# Substitutions in a minibinder against UPF0235 protein A3F75_12855

The target was UPF0235 protein A3F75_12855, from Betaproteobacteria.

Target sequence: MLSWYQTGGDGVTIHVHAQPGARRTEVIGLHGDCVKLRLASPPVDGKANACLIEFLARRLGVKRSQVTITRGTGSRRKTVFVAVARLQPAVLLEQEDEQA

Starting binder sequence: SNNKFEVYLNGDFIKAFKKASPEMKRAIRKAVRLARKAESVEDLQRAAEELQREFPNIKTSYDEDDYGYYYIEFESPDEEFSLAIAEIKEQ

Co-folded model of the target and the binder:
């Protein structure tokens, strides 16, 4: 089974496939060795990276400054580092409206 | 207008492109020229094949999404790019 994230001492690396042009930013599920997201940012705007960072920071409960795209800033396939030890990225696979 | 496709060279892409290797820059520049000349989706697919032959150290492929965008994807050991392409809808 392919892993879409790896944990290290300083944080977590997450592999993302980001599809721009959606109406809402949402996690679709797993796709190969990535978590697949649809981003509410059309490709023409060039704001997909900022949209991704903001979404991940909100969903993971971390600061935007703790989220860095370390590879693939010009690609739909991106590697993201979250500088938070003991982060549980699997929360990304949970639906947002089920927090009660 | 004679062009069937528009190529999106947006801010995130341009920032990454400026840091790209010379070989990747050459591949992407050629991809832009081929995409702007393309008359059909099949021409975009052929462009990806031609790029793969000319730049064998760069894994190049064609893809499309369910939102009507087309892509030429580039991957090498150190860097990755997605060139976004849309059909021009003019009267």

All structures and changes in binding described here were predicted by computer rather than measured experimentally.

Round 1. Changing the binder's E to L at position 80 and F to N at position 81 gave a poorer predicted binder than the starting design, which remained the reference, or best design so far. In strand 4, L80 lay against target R71 and R77 but could not replace glutamate's salt bridges to them, while N81 gave up the packing on target G74. Either loss could have mattered.

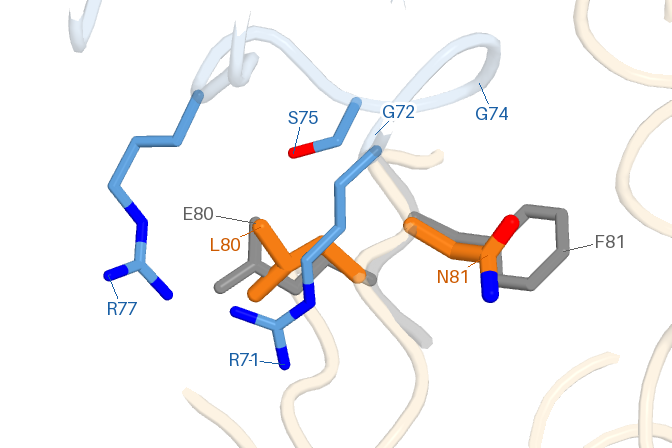
E to L at position 80 and F to N at position 81 near target R71, G74 and R77, with old side chains gray, new ones orange and target residues blue. Here and below, any dashes link polar atoms that lie close in one sampled model; only those that persist from model to model count as bonds in the text.

Round 2. E to V at position 79 with F to T at position 81 was predicted to destabilize the complex severely. Binder E79 had only grazed target R71, and F81 had rested on target G74. The variant could not be placed reliably, so its contacts offered no explanation.

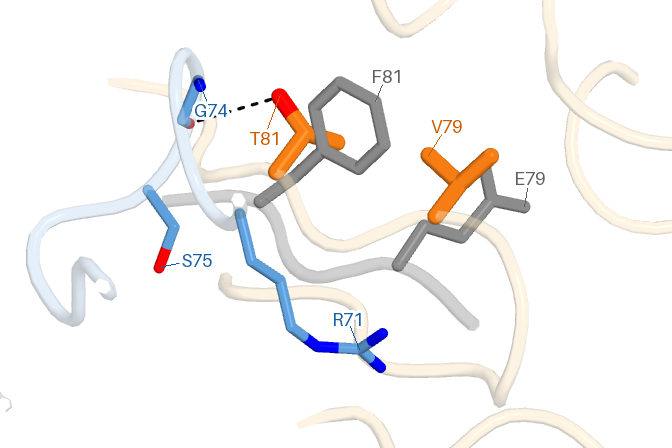
E to V at position 79 and F to T at position 81, with target R71, G74 and S75.

Round 3. D to S at position 66 with F to M at position 81 was predicted to be neutral and was not kept. Loop residue 66 lost a hydrogen bond to target Q19 and a salt bridge to target R38, at little apparent cost. Methionine, also large and nonpolar, preserved the packing on target G74.

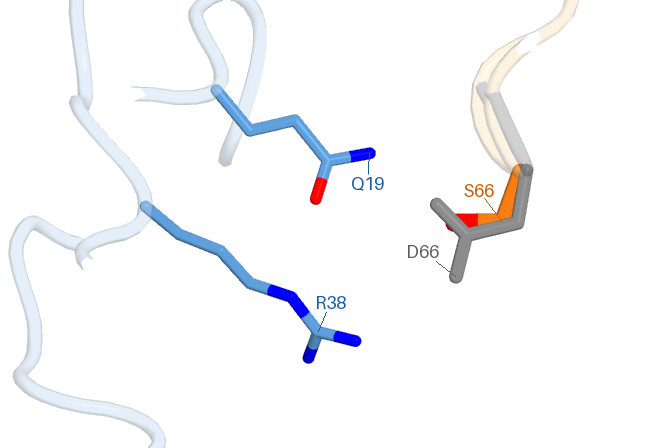
D to S at position 66, with target Q19 and R38.

Round 4. Y to W at position 71 with E to A at position 80 ranked higher and became the reference. In strand 3, the larger ring kept its contact with target R76 and also reached target P20 and P43, prolines being good partners for aromatic faces. Position 80 lost its salt bridges, but binder E75 formed one with target R71. Neither substitution could be credited alone.

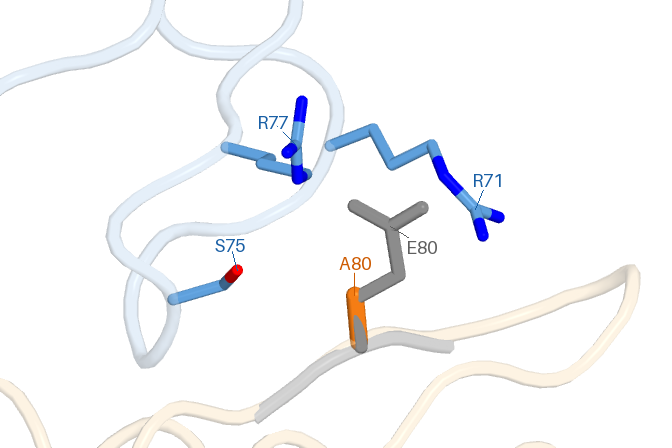
E to A at position 80, with target R71, S75 and R77.

Round 5. Y to F at position 69 with E to R at position 73 was predicted to be strongly deleterious, leaving no dependable binding arrangement. Binder Y69 had packed against target P43, and E73 had paired with target R76. Placing arginine opposite arginine plausibly caused repulsion, although the missing tyrosine hydroxyl may have contributed.

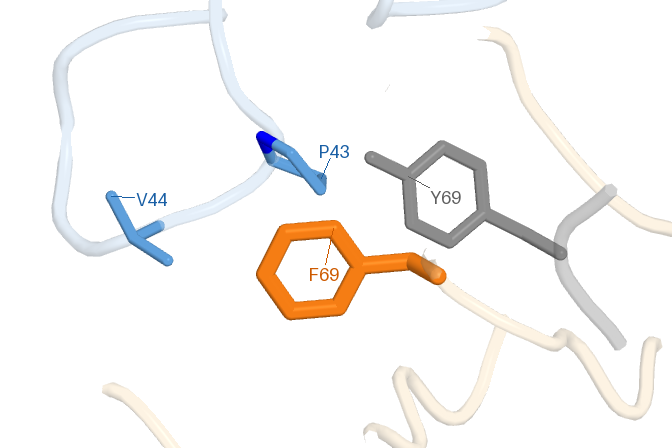
Y to F at position 69, with target P43 and V44.

Round 6. E to Q at position 73 with S to I at position 76 ranked lower. The salt bridge from position 73 to target R76 became a hydrogen bond, whereas binder I76 retained the backbone hydrogen bond to target R71. The lost charge therefore seemed the likelier cause.

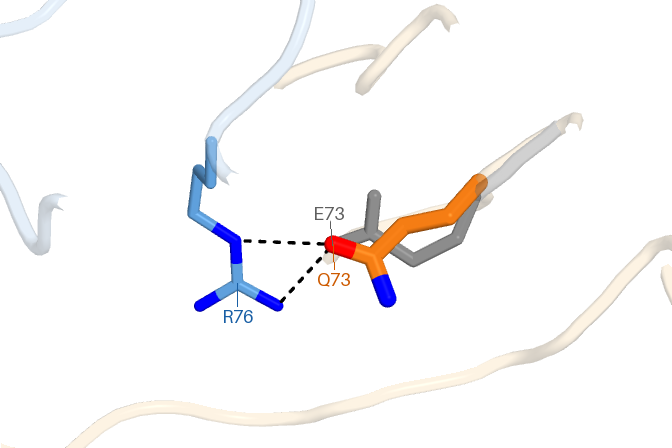
E to Q at position 73, with target R76.

Round 7. F to H at position 13 with S to F at position 76 produced a much poorer predicted binder. Residue 13, in helix 1, still only brushed target G74, and residue 76 kept its backbone bond, so local contacts did not explain the drop. Elsewhere, binder D12 lost its bond to the backbone of target N49, and binder S82 its packing on target R76.

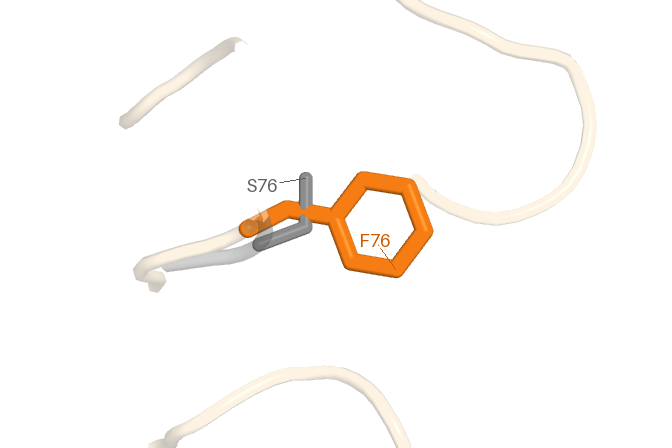
S to F at binder position 76.

Round 8. Y to V at position 8 with W to Y at position 71 ranked about level, and the reference stood. In strand 1, valine covered target P43 and V44 as tyrosine had. Binder Y71 left the target prolines but hydrogen-bonded to target Q19, suggesting that tryptophan was not indispensable.

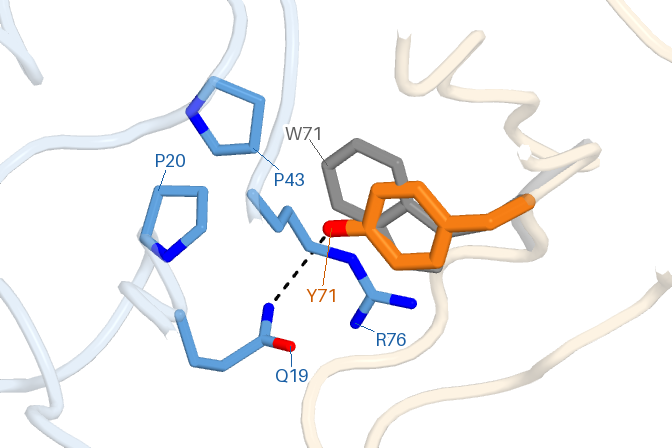
W to Y at position 71, with target Q19, P20, P43 and R76.

Round 9. Y to R at position 69 with F to V at position 81 was predicted to destabilize the complex greatly. Binder R69 still lay on target P43 and added a bond to the backbone of target P20, but binder W71 lost its hold on P43, and V81 scarcely reached target G74. Looser packing, or added positive charge near a basic surface, may have outweighed the gains.

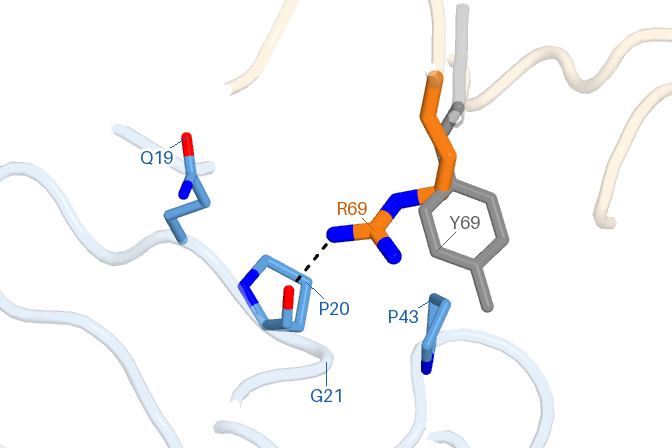
Y to R at position 69, with target Q19, P20, G21 and P43.

Round 10. N to G at position 10 with A to D at position 84 was predicted to be deleterious. Glycine removed the loop's hydrogen bond to the backbone of target P43 and its packing on target G46. Binder D84 and D65 gained salt bridges to target R76, but binder D63 lost its own and W71 left both target prolines. The new charge pairs apparently did not compensate.

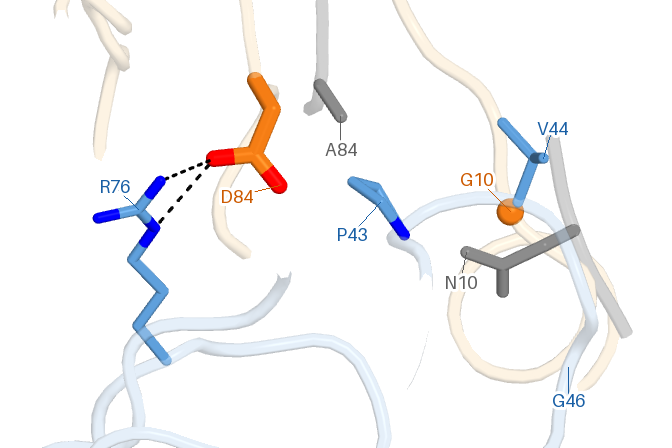
N to G at position 10 and A to D at position 84, with target P43, V44, G46 and R76.

Round 11. D to H at position 12 with A to V at position 80 ranked far lower. In helix 1, D12 had hydrogen-bonded to the backbone of target A48 and N49, whereas histidine merely leaned on N49. Binder V80 met target S75, while the bridge from binder E75 to target R71 disappeared. Both sites could have contributed.

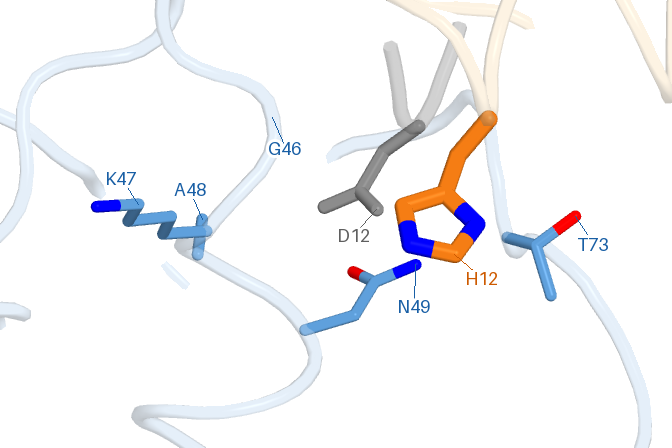
D to H at position 12, with target G46 through N49 and T73.

Round 12. D to E at position 78 with F to M at position 81 was predicted to be neutral and was set aside. Loop residue 78 gained a backbone bond to target R71, while binder W71 slipped off target P43. Methionine again stood in for phenylalanine against target G74.

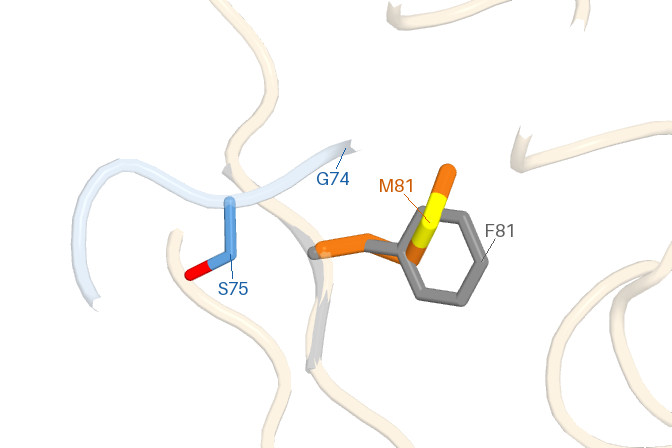
F to M at position 81, with target G74 and S75.

Round 13. D to E at position 12 with Y to F at position 67 was predicted to stabilize the complex, and both were carried forward. The longer glutamate kept the backbone bonds and added packing on target K47 and A48, near a helix start, where exposed backbone NH groups generally suit a carboxylate. Binder F67 kept the ring's packing but lost a hydrogen bond to target R38. The contacts pointed toward E12, though it was not tested alone.

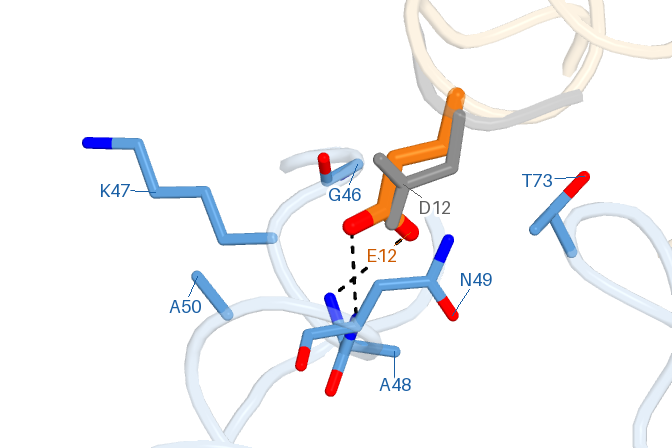
D to E at position 12, with target G46 through A50.

Round 14. E to K at position 12 with D to L at position 65 gave a far poorer predicted binder, with no trustworthy placement on the target. Lysine's side chain cannot accept hydrogen bonds as glutamate's did, which was a plausible cause. Replacing binder D65, which had touched target Q19, may also have hurt.

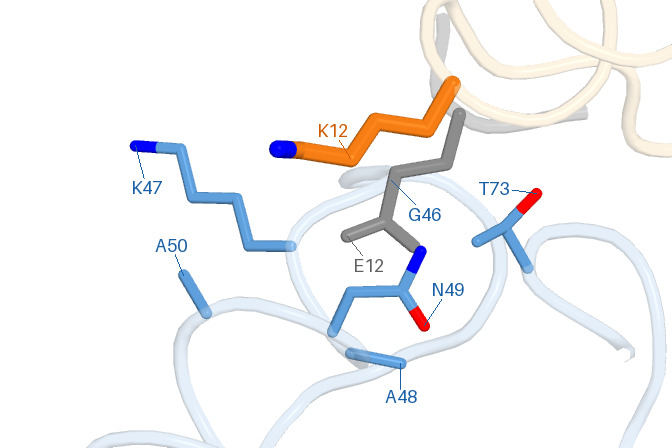
E to K at position 12, overlaid on the reference pose, with target G46 through A50.

Round 15. Y to N at position 8 with F to Y at position 67 ranked lower. Polar N8 abandoned the nonpolar patch at target P43 and V44, which valine had covered in round 8. Binder Y67 regained its bond to target R38, but binder D66 lost its salt bridge there, perhaps through competition for that arginine.

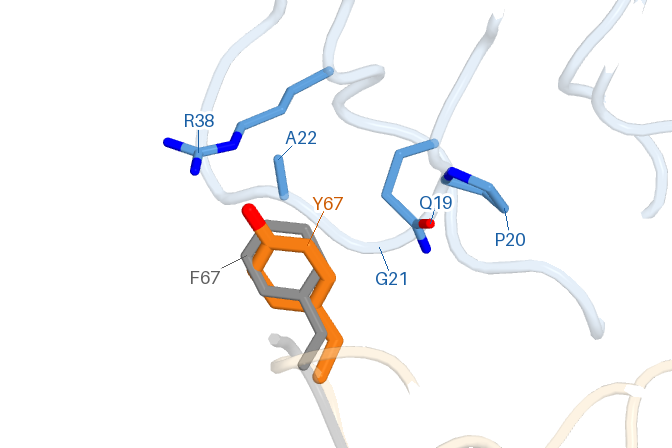
F to Y at position 67, with target Q19 through A22 and R38.

Round 16. D to E at position 66 with A to L at position 84 was predicted to be beneficial and became the reference. With its extra reach, E66 bridged to target K36 as well as R38. L84 packed against target P43 and V44, which alanine had hardly approached. Either gain may have outweighed the contacts lost between binder Y8 and target P43 and between binder F81 and target G74.

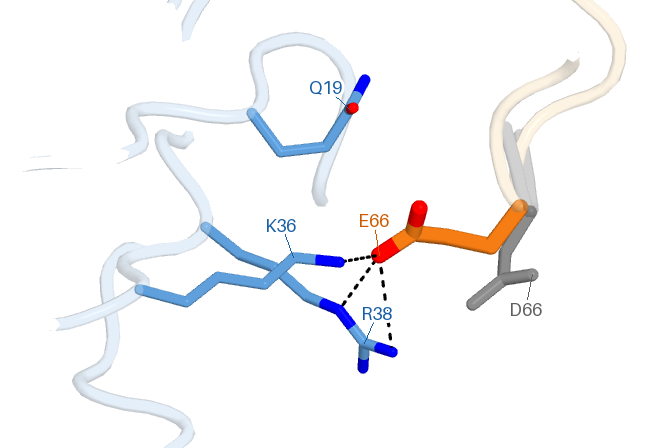
D to E at position 66, with target Q19, K36 and R38.

Round 17. A to M at position 16 with D to P at position 78 was predicted to be highly deleterious. M16 gained packing on target T73 and P78 on target R71, yet R71 lost its salt bridge to binder E75 and its backbone bond with binder S76. Proline's rigidity may have distorted the loop.

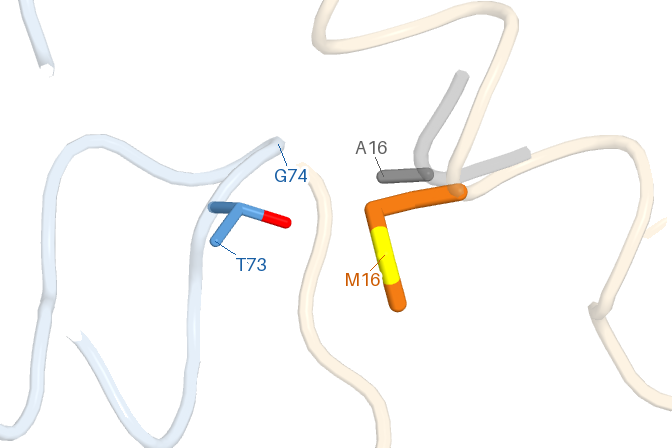
A to M at position 16, with target T73 and G74.

Round 18. E to S at position 66 with L to Y at position 84 yielded a poorer predicted binder. Serine traded the salt bridges to target K36 and R38 for a hydrogen bond to target Q19, which binder D65 released. Y84 still covered target P43 and V44. Since serine had been tolerated in round 3, the cost may have reflected glutamate's lost reach or tyrosine's bulk.

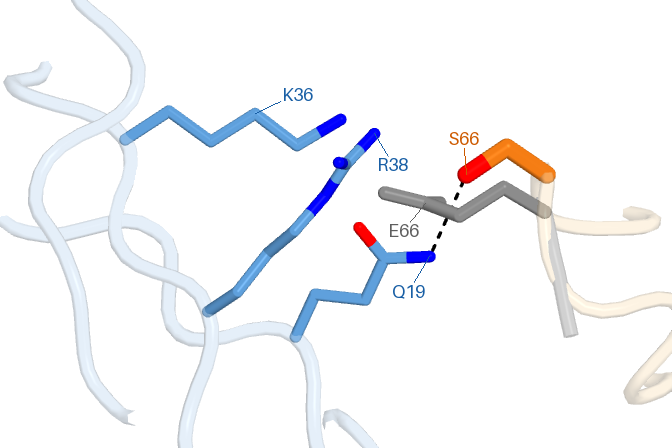
E to S at position 66, with target Q19, K36 and R38.

Round 19. E to Q at position 12 with Y to E at position 69 was predicted to destabilize the complex. Q12 kept a hydrogen bond to target N49 but lost those to the target backbone, suggesting that charge mattered as well as length. Binder E69 made no lasting contact where the ring had lain on target P43.

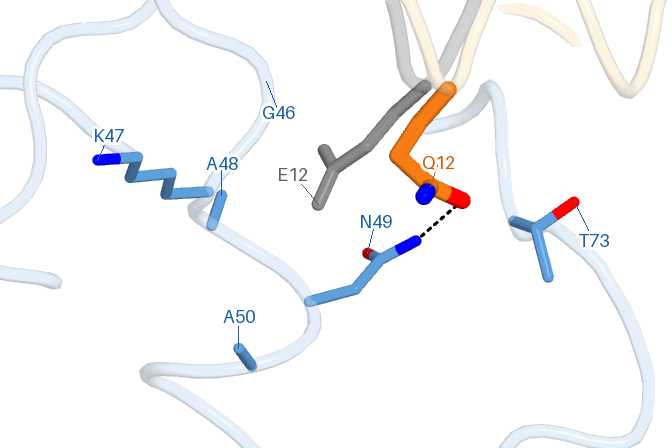
E to Q at position 12, with target G46 through A50.

The best design came from round 16 and ranked far higher than the start, with a confidently predicted interface. It carried W71 and A80 from round 4, E12 and F67 from round 13, and E66 and L84 from round 16.

Final binder sequence: SNNKFEVYLNGEFIKAFKKASPEMKRAIRKAVRLARKAESVEDLQRAAEELQREFPNIKTSYDEDEFGYYWIEFESPDEAFSLLIAEIKEQ

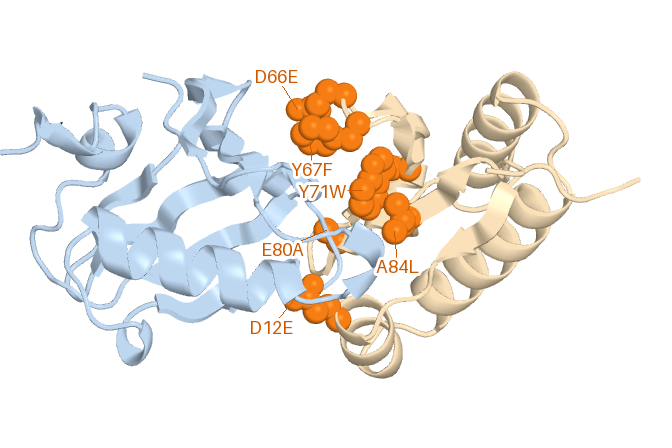
The final complex, with the target pale blue, the binder pale orange and side chains that differ from the start as orange spheres.

Because substitutions came in pairs, preferences at single positions remained inferences. The predictions favored acidic binder residues facing the target's basic ones: E66 for target K36 and R38, D63 and E73 for target R76, and E75 for target R71 and R77. They also favored glutamate at position 12 against the backbone of target A48 and N49. Around target P20, P43 and V44, they favored aromatic rings at binder positions 67, 69 and 71, leucine at 84, and tyrosine or valine at 8. Binder N10, S76 and S82 completed the modelled interface through hydrogen bonds involving the backbone.

The predictions argued against neutralizing or reversing the charge at binder position 12 or 73, adding charge at 69, or replacing the large nonpolar residue at 81 with a small one. Glycine at 10, bulky residues at 76 and proline at 78 also appeared only in lower-ranked designs.